Single-residue edits to a nanobody against a bacterial response regulator

The surface covered by the binder combines one face of a helix near the start of the target chain with a loop near its end and the first turns of the helix that follows. Acidic, basic, aromatic and greasy side chains lie close together here, so a binder must match charge in some places and fill greasy ground in others. The target is a two-component DNA-binding response regulator from Bacteria, or one domain of it, a class of protein that typically switches state when an aspartate is phosphorylated. The binder is a nanobody, a single antibody domain that makes its contacts mainly through three loops, CDR1, CDR2 and CDR3.

All structures and outcomes here are computed; no experiment has tested them, and whether any of these designs binds is unknown.

Target sequence: MSGEKILLVDDEKDILEYFGKALKREGFRVLTAENGEDSLVLAKRELPDLIVLDVIMQGMDGGEVAQILRETKETVNIPVIFLSAAVQENNEGIVKRYMYIAKVTPIVQIIAKIKEILRNGRVNG
Starting nanobody sequence: QVQLQESGGGLVQAGGSLRLSCAASGRTDSLGWIGWFRQAPGKEREFVTAIVWGGDITNYADSVKGRFTISRDNAKNTAYLQMNSLKPEDTAVYYCAGVLGLTLRRPSDAHYWGQGTQVTVSS

Residues are numbered sequentially along each chain as shown. In the starting model, the binder's Trp33 (CDR1), Val52 and Ile57 (CDR2) rest on the target's Tyr18, with Trp33 and Ile57 also touching Asp14. The binder's Asn59 hydrogen-bonds to Asp14. CDR3 supplies the rest: Leu100 and Leu102 cover greasy ground and pair through their backbones with the target's Ile107 and Lys103, while Arg105 forms a salt bridge with Asp14. Each trial below makes one edit to the best design so far, and an edit is carried forward only if it comes out ahead.

Trial 1 applies T103S, in CDR3, to the starting design. It comes out behind in the prediction, so the starting design stays the best so far. The original Thr103 lies against the target's Lys103; Ser103 touches Ile15 instead, and the binder's Val99 and Asp109 both lose their contact with Val104. Serine is smaller and less greasy than threonine, which probably leaves this spot less well filled.

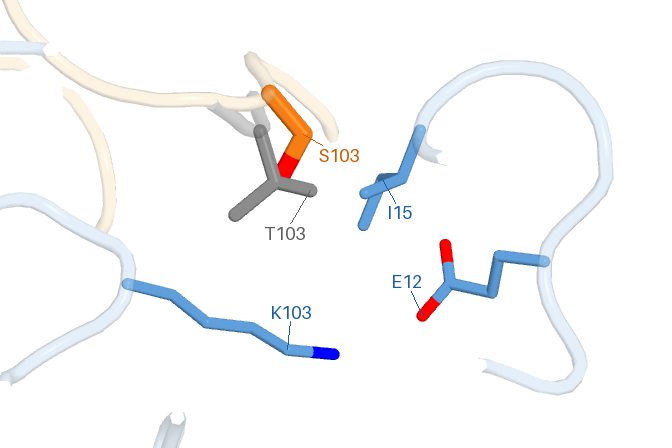
Close-up of T103S, with the old side chain in gray, the new one in orange and the target's Glu12, Ile15 and Lys103 in blue. Each close-up shows one of several predicted models, with close polar atoms joined by dashes; some don't hold up in repeat predictions, and the text doesn't count them.

Trial 2 applies L100I, also in CDR3, to the same starting design. It is predicted to be severely damaging and is not kept. Leu100 sits against the target's Pro106 and shares a backbone-to-backbone hydrogen bond with Ile107. With isoleucine, the model no longer settles on a reliable placement of the binder. The two side chains are equally greasy and equal in size, and the contacts do not explain so large a loss.

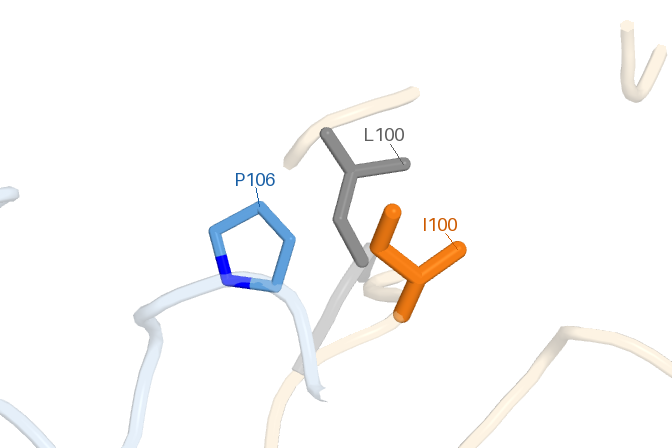
Close-up of L100I beside the target's Pro106.

Trial 3 applies L102I, two positions further along CDR3. The modelled interface improves, and L102I is carried forward. Leu102 touches the target's Tyr18, Phe19, Ile107 and Ile110. Ile102 keeps the first three, gives up Ile110 and gains Ile15 and Lys103, while its backbone hydrogen bond with Lys103 remains. The neighbouring Gly101 also gains a backbone-to-backbone hydrogen bond with Val104. The side chain is no larger or greasier than before, so the gain probably comes from a better fit in the same greasy patch.

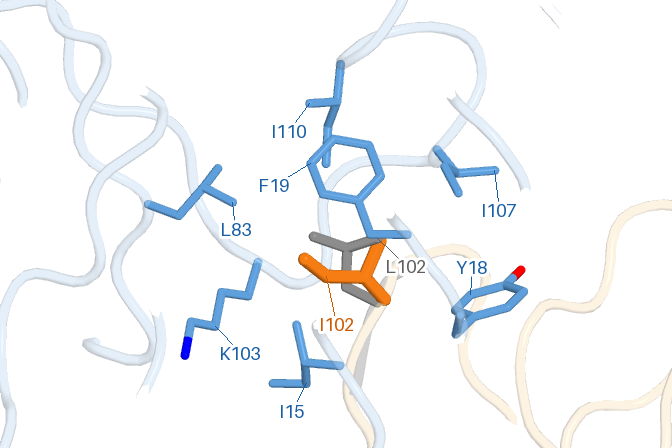
Close-up of L102I among the target's Ile15, Tyr18, Phe19, Leu83, Lys103, Ile107 and Ile110.

Trial 4 applies L100E to the best design so far, which now carries Ile102. The edit is predicted to be neutral and is not carried forward. Glu100 still touches the target's Pro106 and keeps the backbone pairing with Ile107, and the binder's His111 gains a hydrogen bond to the backbone of Val104. With the main contacts at position 100 unchanged, a neutral result is unsurprising.

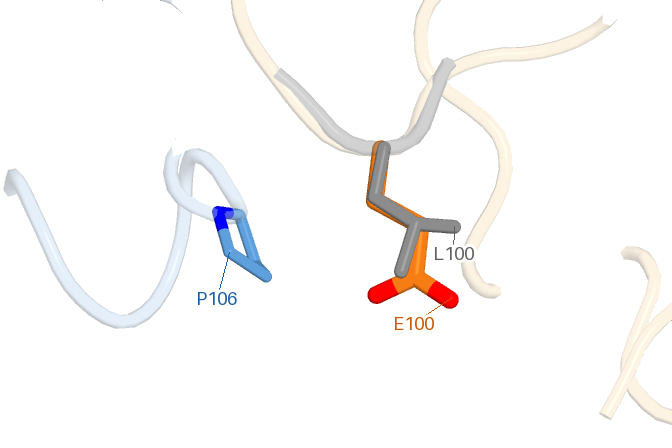
Close-up of L100E beside the target's Pro106.

Trial 5 returns to position 103 with T103I. It is predicted to be advantageous and joins L102I in the best design so far. Thr103 and Ile103 touch the same two target residues, Ile15 and Lys103, so the list of contacts does not change. Isoleucine is larger and greasier, and it likely covers Ile15 more fully; the shortfall of the smaller serine in trial 1 fits the same reading.

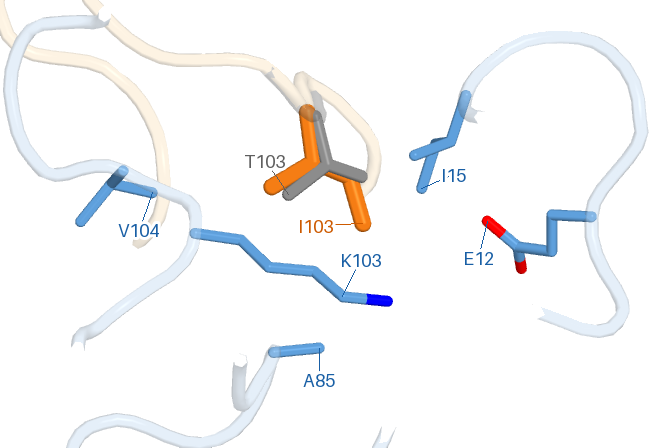
Close-up of T103I near the target's Glu12, Ile15, Ala85, Lys103 and Val104.

Trial 6 repeats L100E, now with both Ile102 and Ile103 in place. It is again tolerated, with no clear change in either direction, and the best design so far stands. Glu100 keeps the contact with the target's Pro106 and the backbone pairing with Ile107, just as Leu100 does. Having the same result in two backgrounds suggests that a greasy side chain is not essential here, although trial 2 shows that not every replacement is accepted.

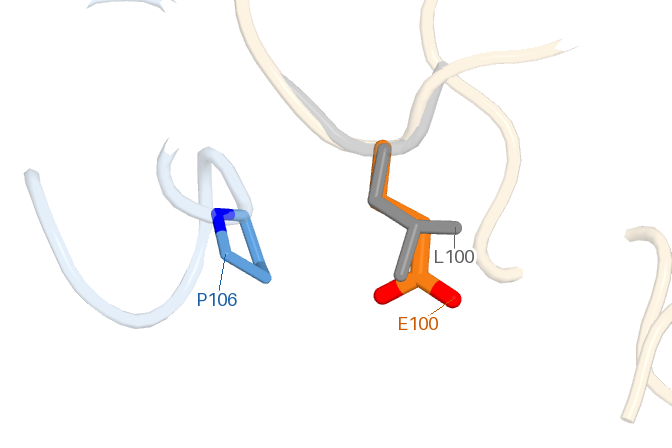
Close-up of L100E in the later background, beside the target's Pro106.

Trial 7 applies W33V, in CDR1. It is predicted to be highly deleterious and is dropped. Trp33 lies across the target's Asp14 and Tyr18; with valine, the model gives no dependable placement. Valine is much smaller and lacks the aromatic ring, so it probably cannot cover Tyr18 in the same way.

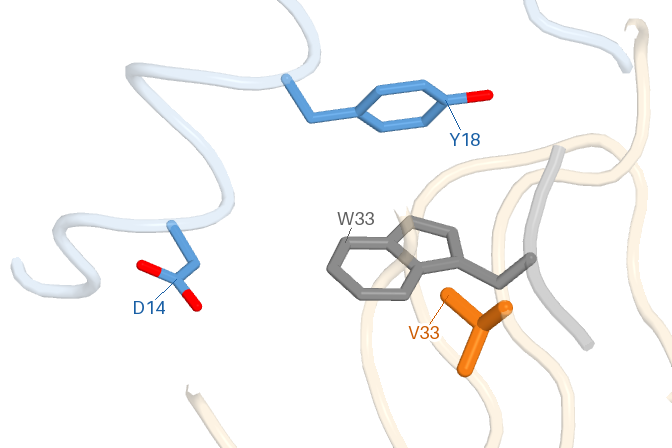
Close-up of W33V near the target's Asp14 and Tyr18.

Trial 8 applies R105N, in CDR3. The modelled interface deteriorates sharply, and Arg105 is retained. In the best design so far, this arginine forms salt bridges with the target's Glu12 and Asp14. Asparagine is shorter and uncharged, so it cannot replace them, and the predicted placement becomes unreliable. Losing a positive charge that faces two acids is the likely cause.

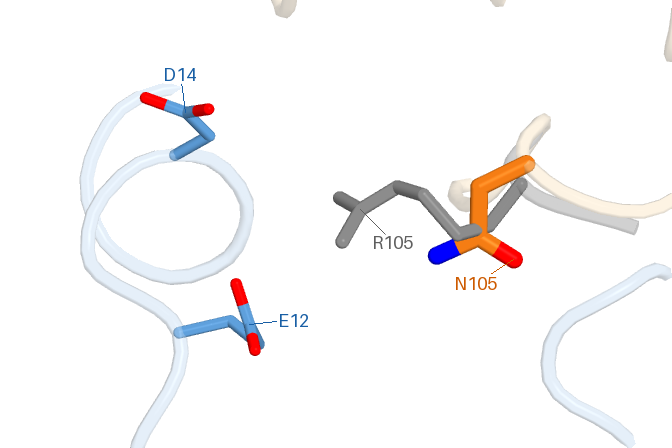
Close-up of R105N near the target's Glu12 and Asp14.

Trial 9 applies I57F, in CDR2. It falls far behind in the prediction and is not kept. Ile57 touches the target's Asp14, Glu17 and Tyr18, and the phenylalanine version has no trustworthy pose. The bulkier aromatic ring may not fit in the space that isoleucine fills.

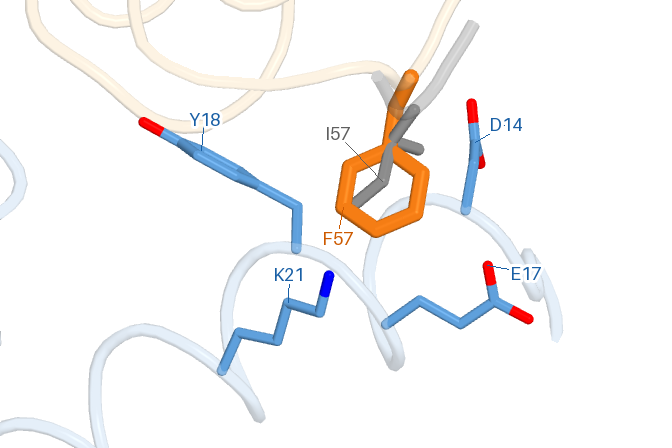
Close-up of I57F near the target's Asp14, Glu17, Tyr18 and Lys21.

Trial 10 applies G101F, in CDR3. It is predicted to be strongly damaging, and the glycine stays. Gly101 makes only light contact with the target, but with many residues: Tyr18 and the run from Lys103 to Ile107. The phenylalanine version loses any reliable placement. A large ring probably has no room where the loop runs so close to the target.

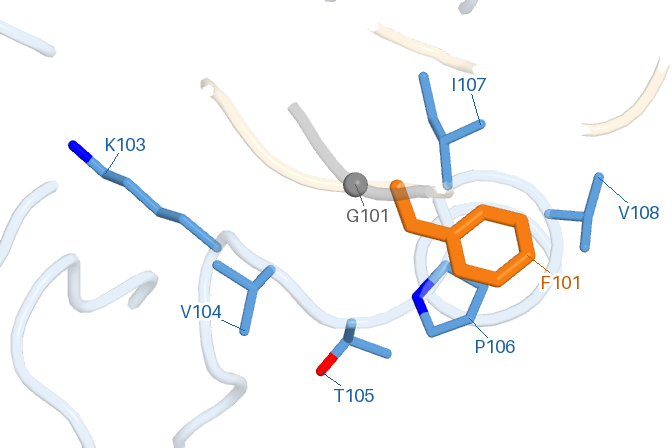
Close-up of G101F laid onto the earlier design's pose, with the target's Lys103, Val104, Thr105, Pro106, Ile107 and Val108.

Trial 11 applies D109Y, near the end of CDR3. It is expected to reduce affinity greatly and is discarded. Asp109 rests against the target's Val104, whereas the tyrosine version has no settled pose. Tyrosine is far larger and carries no negative charge; either difference could matter, and this edit alone cannot separate them.

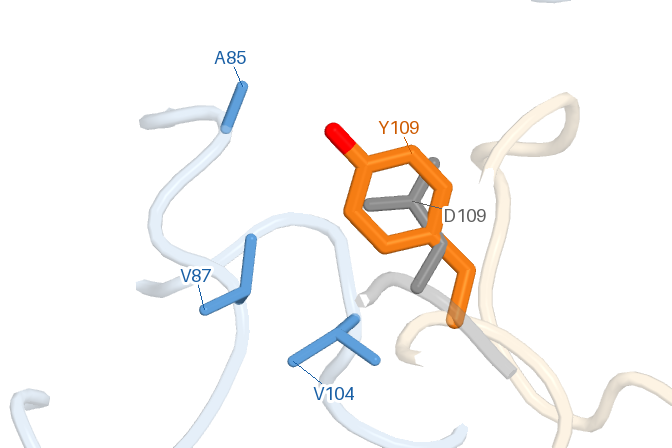
Close-up of D109Y near the target's Ala85, Val87 and Val104.

Trial 12 applies R106S, in CDR3. It is predicted to be deleterious, though not among the most severe losses, and the best design so far is unchanged. Arg106 hydrogen-bonds to the backbone of the target's Ala85. Ser106 makes no lasting contact with the target, probably because its side chain is too short to reach.

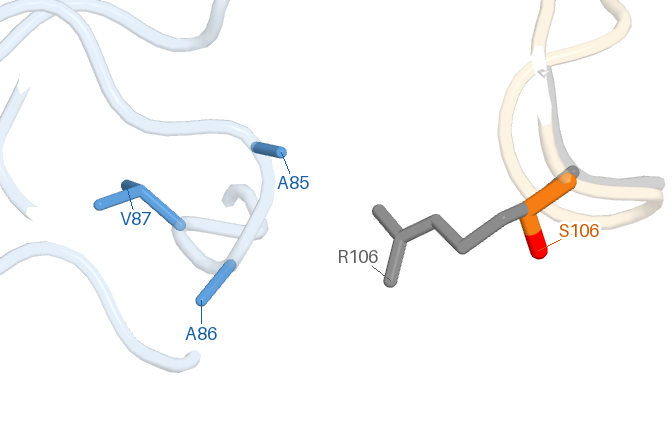
Close-up of R106S near the target's Ala85, Ala86 and Val87.

Trial 13 returns to position 109 with D109K. This edit also comes out far behind in the prediction and is not kept. The contact between Asp109 and the target's Val104 gives way to a model without a dependable pose. Lysine, like tyrosine, is larger than aspartate and lacks its negative charge, so the two failures agree but still do not show which property counts.

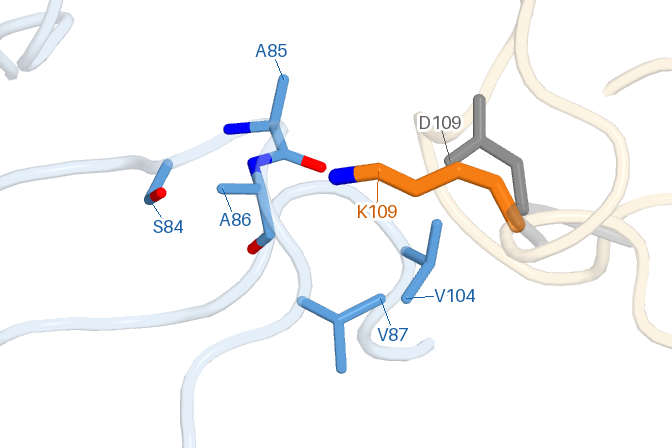
Close-up of D109K laid onto the earlier design's pose, with the target's Ser84, Ala85, Ala86, Val87 and Val104.

Trial 14 applies G32S, in CDR1. It is predicted to be damaging to a moderate degree, and the glycine stays. Gly32 only grazes the target's Tyr18, while Ser32 hydrogen-bonds to it and rests against it. At the same time, the binder's Val99 loses its contact with Val104. The new polar contact evidently does not make up for what is lost, though the contacts alone do not settle why.

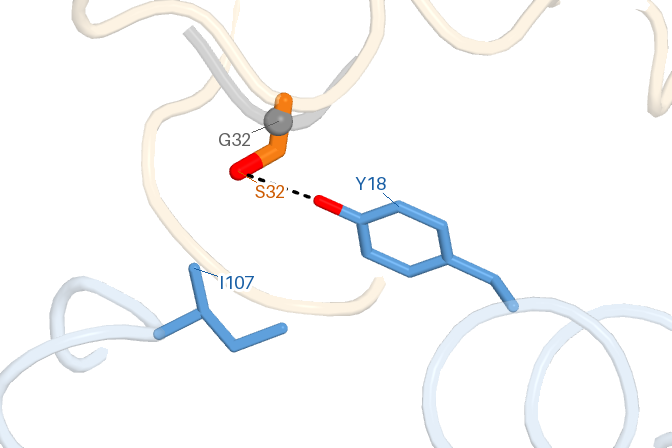
Close-up of G32S near the target's Tyr18 and Ile107.

Trial 15 applies G55E, in CDR2. It is expected to enhance affinity and joins L102I and T103I in the best design so far. Gly55 has no lasting contact with the target, whereas Glu55 forms salt bridges with Lys21 and Arg25. A negative side chain facing two positive ones is the probable source of the gain.

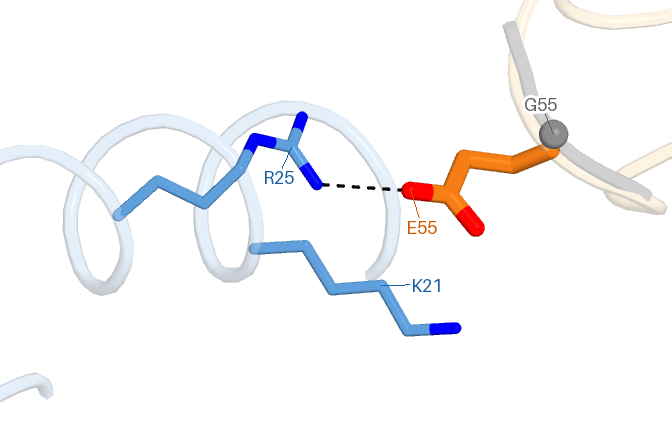
Close-up of G55E near the target's Lys21 and Arg25.

Trial 16 applies E55Q at this same position. It comes out behind in the prediction, and Glu55 is retained. Glutamine is nearly the same size as glutamate but has no charge. The salt bridges disappear, leaving only slight contact with the target's Tyr18, Lys21 and Arg25, which points to charge rather than size.

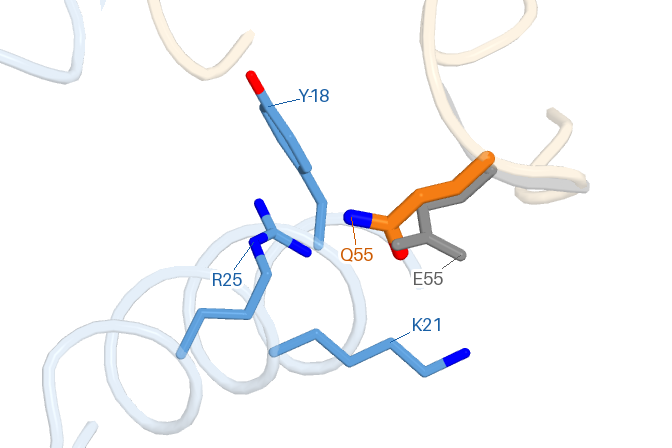
Close-up of E55Q near the target's Tyr18, Lys21 and Arg25.

Trial 17 applies E55L. It too is predicted to be deleterious, and the best design so far stands. Leu55 also makes only slight contact with Tyr18, Lys21 and Arg25. A greasy side chain cannot pair with the two basic residues, in keeping with the result for glutamine.

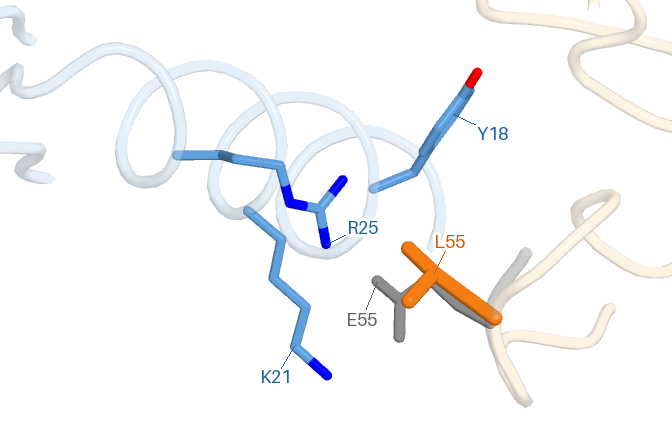
Close-up of E55L near the target's Tyr18, Lys21 and Arg25.

The overall best design is therefore the starting nanobody with L102I, T103I and G55E, and it is predicted to be far better than the start.

Final nanobody sequence: QVQLQESGGGLVQAGGSLRLSCAASGRTDSLGWIGWFRQAPGKEREFVTAIVWGEDITNYADSVKGRFTISRDNAKNTAYLQMNSLKPEDTAVYYCAGVLGIILRRPSDAHYWGQGTQVTVSS

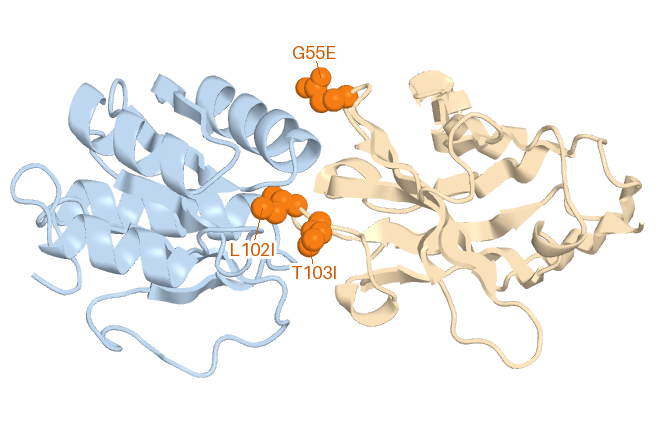
The whole final complex, with the target in pale blue, the binder in pale orange and the side chains that differ from the start as orange spheres.

Taken together, the predictions favor a binder that matches this surface region by region. Against the target's Tyr18 and Asp14, they favor a broad aromatic side chain at position 33 and a mid-sized greasy one at 57, where phenylalanine fails. Against the greasy patch around Ile15, Phe19 and Ile107, they favor isoleucine at 102 and 103; at 103, predicted quality rises from serine to threonine to isoleucine. Charge matters at the edges: a negative side chain at 55 suits Lys21 and Arg25, and neither a neutral nor a greasy substitute keeps the benefit. Arginine at 105 suits the acidic Glu12 and Asp14, and arginine at 106 reaches the backbone of Ala85. Position 100 accepts leucine or glutamate but not isoleucine, for reasons the contacts leave open. The changes to avoid are bulk at Gly101, serine at Gly32, and tyrosine or lysine in place of Asp109, where size and charge remain entangled.